# Minibinder variants against a bacterial DUF86 domain-containing protein

The target is a bacterial DUF86 domain-containing protein: MKHPERVEDYLEHMVEAIDRAVSYLGPLNDVGALYQNPQVQDAVVRNIEVIGEAANHIQRMDPTFLEQHPELPWVELRGMRNKITHEYFDVDWQIVWGTVRTDLPILREQIRTLLIEQRHTHDQP

The starting minibinder is: PSFEVVADAVAEFLRRALERDPGDPDIREMAASLERSLGNPPALQVPTGFVYFIFSDDPLFQEALAEAERRHQ

Backbone model:
Amino acid sequence: MKHPERVEDYLEHMVEAIDRAVSYLGPLNDVGALYQNPQVQDAVVRNIEVIGEAANHIQRMDPTFLEQHPELPWVELRGMRNKITHEYFDVDWQIVWGTVRTDLPILREQIRTLLIEQRHTHDQP
Amino acid sequence: PSFEVVADAVAEFLRRALERDPGDPDIREMAASLERSLGNPPALQVPTGFVYFIFSDDPLFQEALAEAERRHQ
């Protein structure tokens, strides 16, 4: 029986979702193309939701982890998931475009740094 | 509105929201992160787009957004 019981599993989920969202925008030339593509719209929003849901899971299983790592925007990640779940059809695609292209790549690198740190406590030669 | 306009609005909103409710721990954390980010810009500590979505229906945020839009026109 499989149980994703470790914080690093959810951190990996966040990285994977960021990578998918960035990948989906990659072929698009500008935000106008995003406006015209409901399939990509849905896929990107879903992956942003996954990021916030992973942050919710980490808070529930290990709230001390959030306190130990204030360099990540935990409040914003959790708040985004709650908001986008209830208001999906009012999404401002200009802001989604900027979020995916600017905010998410930086967040991705911050999460990778945490993953490397978590592995040091387990990684024995 | 453009991402740059929203970034300006977020910064102004967080300053005003902290004045409105200095005891709100979420606002305090976001405002503190913004201040660190302005002093050390390579690290993302306040994701602009996420703050926009969280506060998109807050009247104080909408005021800050309207002001930022006028400055960028």

Every structure and binding outcome here is predicted by computation, and none is measured.

1. We begin with D26M in the binder's second helix, where the aspartate rests against target V75. Predicted affinity is essentially unchanged, so the starting design remains our reference, the best design so far and the basis for the next candidate. Methionine also rests on V75, and binder I54 picks up target M80. A greasier side chain at 26 seems to offer no advantage.

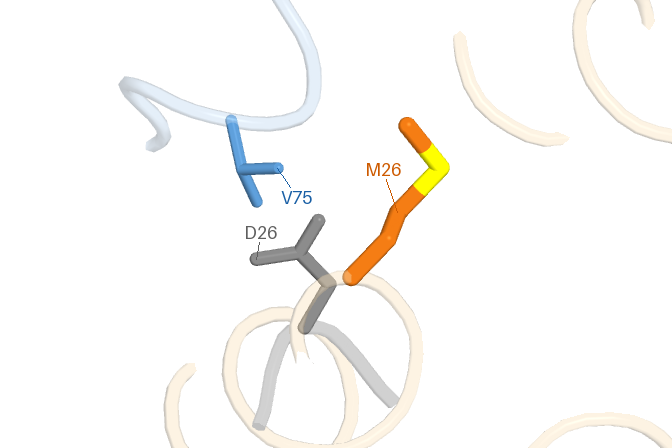
D26M beside target V75, with the old side chain in gray, the new one in orange and target residues in blue. Each close-up shows one of several predicted models, with close polar atoms joined by dashes; the discussion ignores those that don't recur across predictions.

2. Further along that helix, S33R replaces a serine that has no lasting contact with the target. Predicted affinity increases, and this candidate becomes the reference. The arginine hydrogen-bonds to the backbone of target P70, lies along E71, L72 and P73, and forms a salt bridge with E76. Its length probably lets it engage a loop that serine cannot reach.

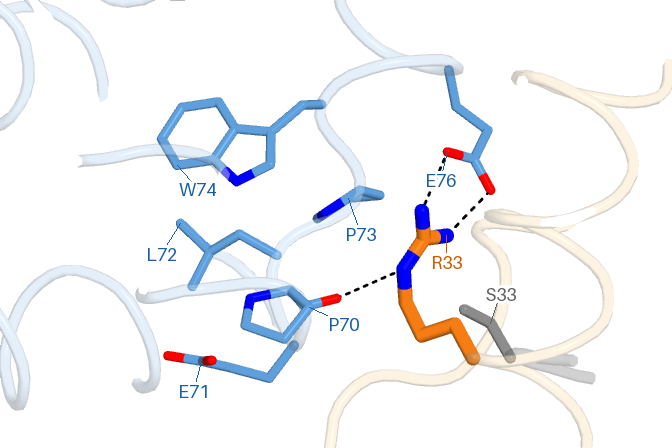
S33R with the target's P70 to W74 stretch and E76.

3. In the third helix, L44A shortens a leucine that leans on target P73, I106 and L107. The candidate scores above the reference and takes its place. Alanine only grazes target Q110, and binder R33 gives up its contact with target E71. The contacts don't explain the gain, though a smaller residue may let the helix settle more comfortably.

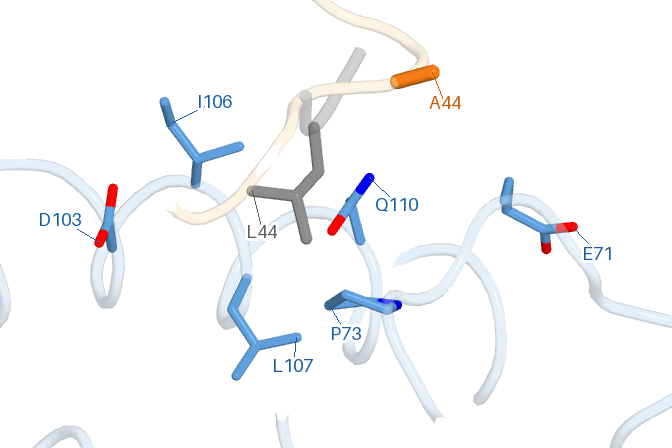
L44A with target P73, I106, L107 and Q110 among the surrounding residues.

4. Now we take F3H and V51R together. F3, in the first helix, touches target G98, T99, T102 and D103, while V51, in the third, just brushes E76. The pair is predicted to weaken binding, and neither swap is kept. H3 has no stable partner, while R51 forms a salt bridge with target E76. Binder F50 gains contacts, but R33 leaves target P73, and binder R36 and T48 lose their hydrogen bonds to the target. We cannot assign the loss to either swap alone.

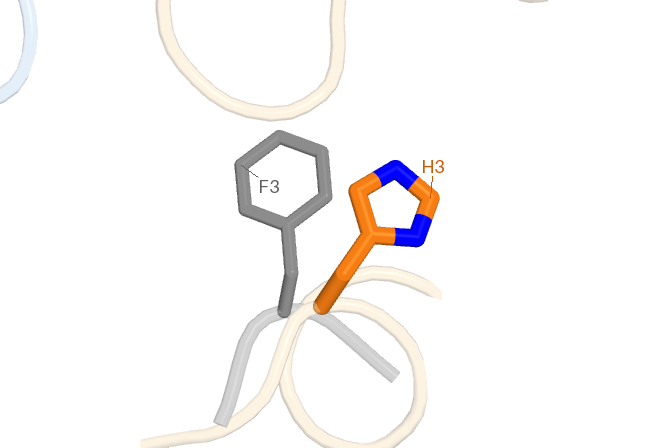
F3H, with the old binder laid onto the new pose and no target residue near enough to draw.

5. R36K exchanges one positive side chain for another in the second helix, where the arginine hydrogen-bonds to the backbone of target P70. This candidate scores level with the reference, so R36 stays. Lysine makes no persistent contact, which suggests that the hydrogen bond contributes little.

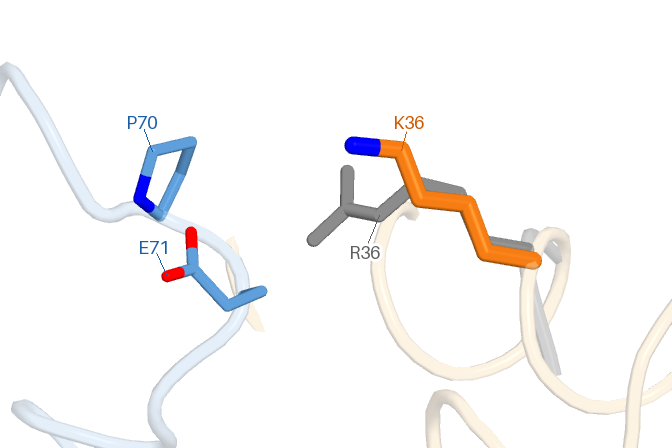
R36K near target P70 and E71.

6. F3P puts proline near the start of the first helix, replacing the ring that lies on target G98, T99, T102 and D103. The candidate is expected to be a stronger binder and becomes the reference. Proline has no steady hold on the target, but the interface shifts. Binder F50 gains target P73 and L107, and binder F53 gains I48, while binder P47 and T48 lose contacts. The benefit may come from this reseating of the third helix, and proline is generally well tolerated in a helix's first turn.

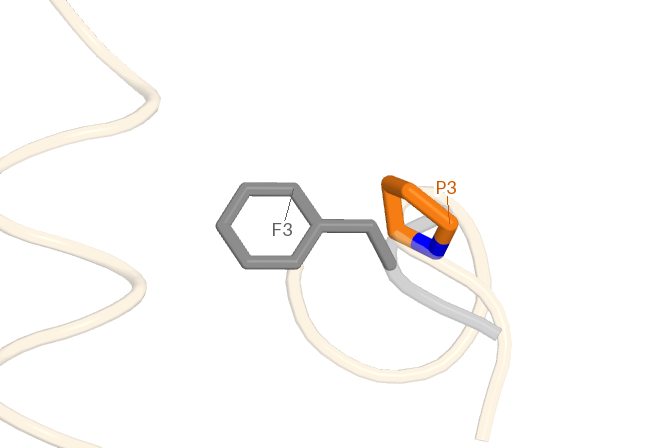
F3P, with the old binder superimposed on the new pose and no target residue within drawing range.

7. Next, Q45E adds a negative charge to the third helix, where glutamine sits against target I106. Predicted affinity holds steady, and we keep Q45. Glutamate makes only glancing contact with I106, so close packing at this spot appears dispensable.

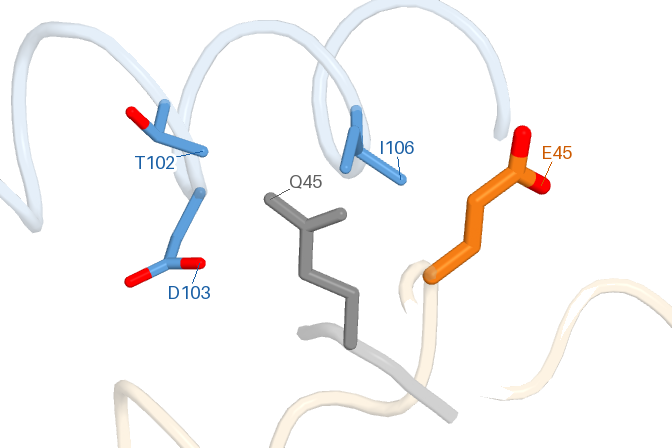
Q45E alongside target T102, D103 and I106.

8. F50L changes a third-helix residue surrounded by target P73, E76, L77, M80, T99, D103, L104 and L107. Predicted affinity decreases sharply, and the reference stands. Of those partners, leucine keeps only P73 and E76. Binder I54 also loses target M80, although binder S56 gains a hydrogen bond to K83. Reduced packing may be the cost in this particular sequence, but that need not make the ring a general requirement.

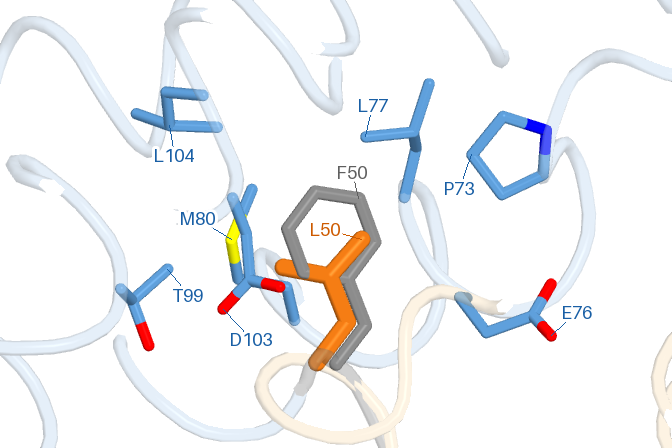
F50L amid target P73, E76, L77, M80, T99, D103 and L104.

9. Back in the second helix, M30N replaces a methionine lying across target V75 and E76. The candidate scores far below the reference and is set aside. It has no reliably predicted bound arrangement, so we cannot read new contacts from it. Plausibly, the short, polar asparagine cannot supply the nonpolar surface that methionine offers.

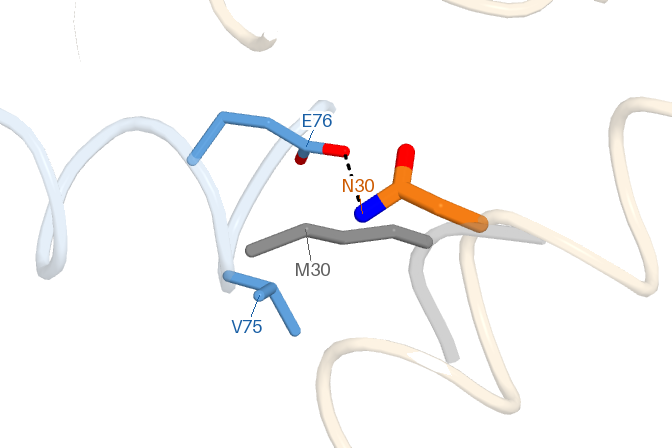
M30N with target V75 and E76.

10. R36Y brings an aromatic ring to the position where arginine hydrogen-bonds to the backbone of target P70. Binding is predicted to be about as strong as before, and the reference is unchanged. Tyrosine rests on target E71 instead, apparently trading one modest contact for another.

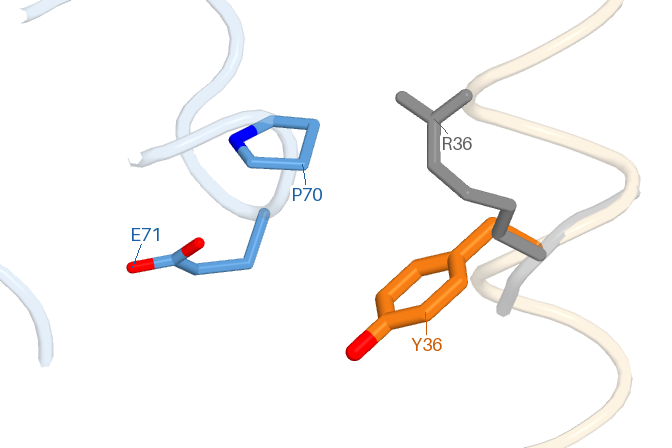
R36Y next to target P70 and E71.

11. This candidate combines V10S in the first helix with P25R in the second. Neither original residue has a regular partner on the target. Predicted affinity hardly moves, and neither swap is carried into the next candidate. The new side chains also stay clear of the target, and a backbone hydrogen bond gained between binder G49 and target D103 brings no evident net benefit.

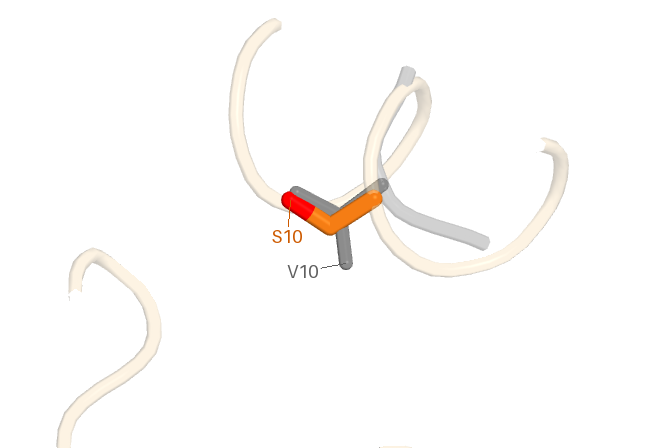
V10S, with no target residue close enough to be shown.

12. Here F50W comes with S56N. F50 nestles among target P73, E76, L77, M80, T99, D103, L104 and L107, while S56, in the loop after the third helix, skims K83 and I95. The candidate is expected to be a much weaker binder, so both swaps are dropped. Tryptophan keeps most of the packing and hydrogen-bonds to target T99 and D103, and N56 hydrogen-bonds to K83. Meanwhile, binder F53 trades target I48 and V96 for V91, and binder R33 loses its packing against L72. The larger ring may displace its neighbors, though we cannot separate the two swaps.

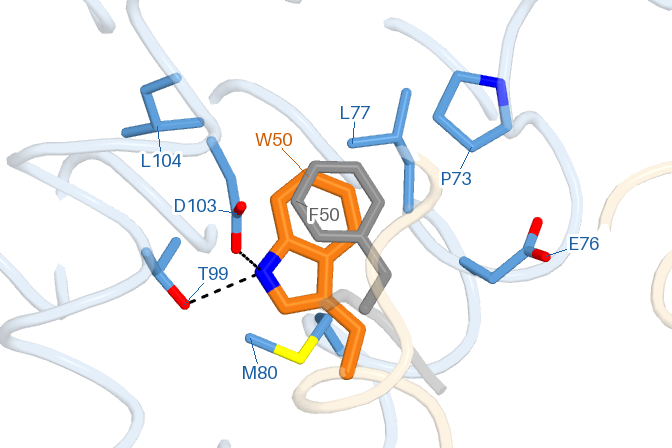
F50W among target residues including L77, M80, T99 and D103.

13. R33F replaces the arginine that hydrogen-bonds to the backbone of target P70 and L72, lies against L72, P73 and E76, and pairs with the charge of E76. The candidate scores about even with the reference, so R33 remains. Phenylalanine covers target E71, L72 and P73 without those polar bonds. Reaching this loop with a large side chain may therefore matter more than carrying a charge.

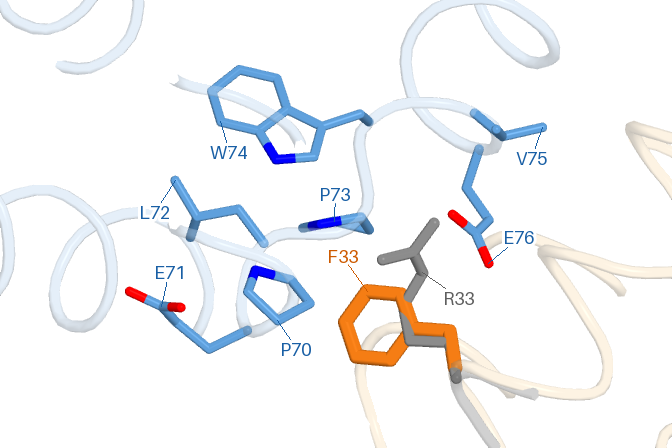
R33F along the target segment from P70 to E76.

14. With R36L, an aliphatic side chain takes the place of the arginine bonded to the backbone of target P70. There is no appreciable change in predicted affinity, and we retain R36. Leucine touches target E71, as tyrosine does. Since lysine, tyrosine and leucine all fare much like arginine, this position looks permissive.

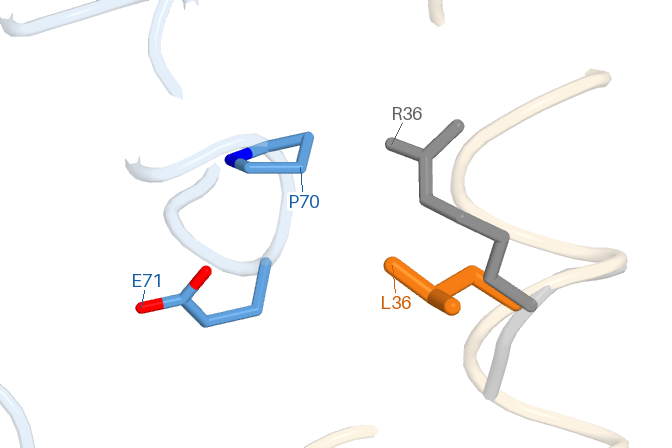
R36L beside target P70 and E71.

15. E29R reverses a charge in the second helix, where glutamate leans against target V75. The swap is predicted to weaken binding greatly and is not kept. Arginine still leans on V75, so the contacts leave the result unexplained. One possibility is an unfavorable positive charge near the target helix that carries R78.

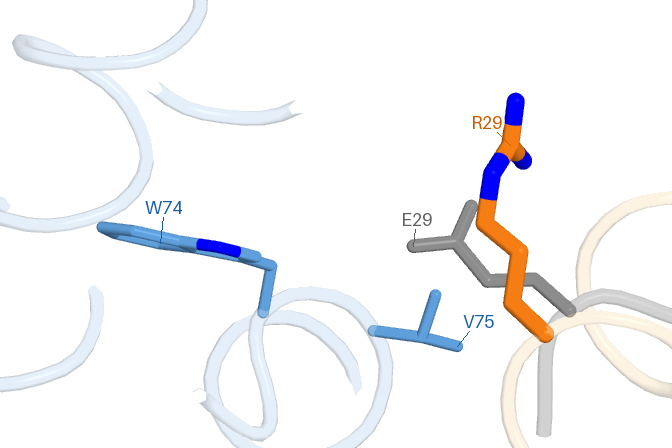
E29R with target W74 and V75.

16. We now pair P25R with F50L. P25 makes no sustained target contact, while F50 fills the space lined by target P73, E76, L77, M80, T99, D103, L104 and L107. Predicted affinity increases, and both swaps enter the reference. R25 finds no steady partner, L50 touches target P73, E76 and L77, and binder I54 loses M80. These contacts don't account for the gain. Recall that F50L alone scores far below the same reference, and that P25R with V10S makes no difference. The effect seems to depend on the combination.

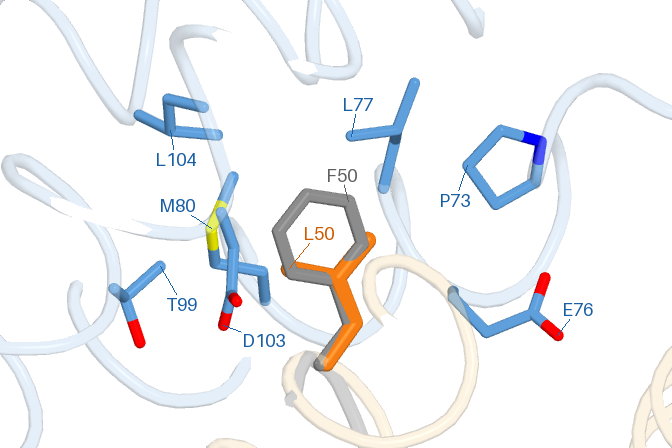
F50L, made together with P25R, near target residues including P73, E76, L77 and M80.

17. L50K introduces a charge where leucine now meets target P73, E76 and L77. Predicted affinity decreases steeply, and L50 stays. No trustworthy bound pose emerges for this candidate. A likely reason is the cost of stripping water from lysine's charged tip in a largely nonpolar site.

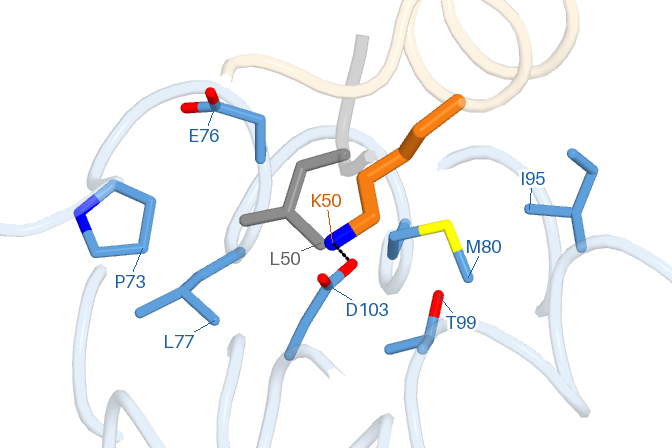
L50K with target P73, E76, L77, M80 and nearby residues.

18. One turn along the third helix, F53Y adds a hydroxyl to a ring enclosed by target M80, K83, I84, I95, V96 and T99. This candidate scores far below the reference, so we keep F53. Tyrosine only brushes target K83, V91, D92, I95 and V96. Binder P47 and L50 gain contacts, but R33 loses packing against target E76, and binder R36 and Q45 lose hydrogen bonds. The pocket probably cannot accommodate the hydroxyl, forcing the ring to sit more loosely.

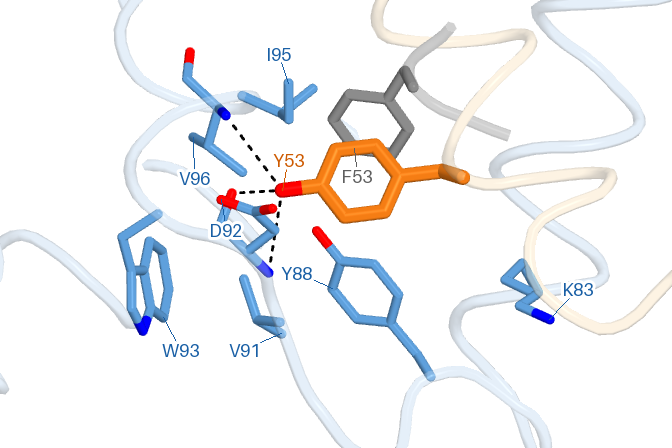
F53Y near target residues including K83, V91, D92, I95 and V96.

19. D26E lengthens the second-helix aspartate, which in this reference touches target V75 and forms a salt bridge with R78. The candidate is expected to bind about equally well, and D26 is retained. Glutamate keeps the V75 contact without the salt bridge, suggesting that the charge pair adds little.

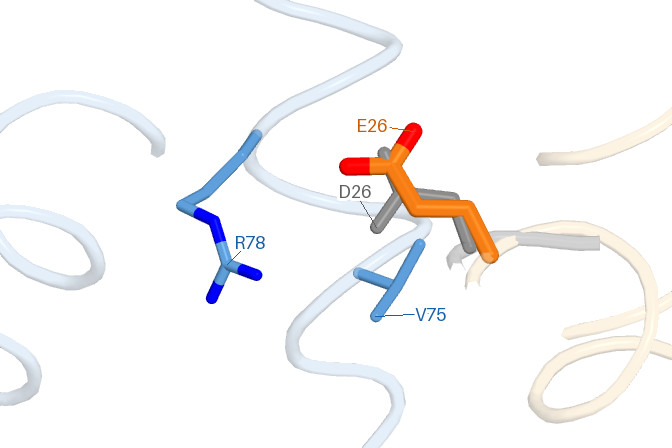
D26E with target V75 and R78.

The best design overall is candidate 16, which carries F3P, P25R, S33R, L44A and F50L. It is expected to be a far stronger binder than the starting design, and its interface is predicted with confidence.

Its sequence is: PSPEVVADAVAEFLRRALERDPGDRDIREMAARLERSLGNPPAAQVPTGLVYFIFSDDPLFQEALAEAERRHQ

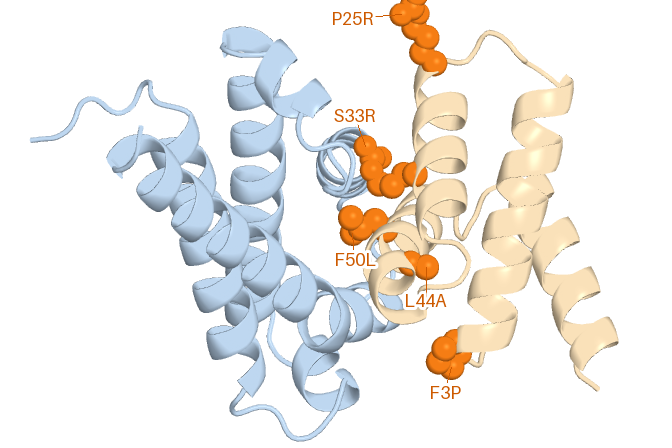
The final complex, with the target in pale blue, the binder in pale orange and the side chains that differ from the start as orange spheres.

So what does this target want from a binder? The predictions favor a nonpolar center on the binder's third helix. Position 53 is best served by phenylalanine, seated among target M80, K83, I84, I95, V96 and T99. Position 50 suits a hydrophobic residue facing target P73, E76 and L77, with the choice depending on context: phenylalanine does far better than leucine alongside P25, yet leucine with R25 is the best pairing tried.

On the second helix, the predictions favor methionine at 30 against target V75 and E76, glutamate over arginine at 29, and a large side chain at 33, either arginine or phenylalanine, to reach the target's P70 to P73 loop. They also prefer alanine to leucine at 44 and proline to phenylalanine at 3, even though both touch the target less. Binder positions 26, 36 and 45 tolerate the alternatives tried. Binder V46, Y52, I54 and D57 complete the interface, with D57 pairing with target K83 while lying near the like-charged E87, but their preferences are untested.

The swaps to avoid, by these predictions, are lysine at 50, tyrosine at 53, asparagine at 30 and arginine at 29, along with the pairs F50W with S56N and F3H with V51R. Added hydrogen bonds and salt bridges do not reliably raise predicted affinity here. The predictions favor keeping the central side chains nonpolar and well fitted, and judging each swap in the sequence that will carry it.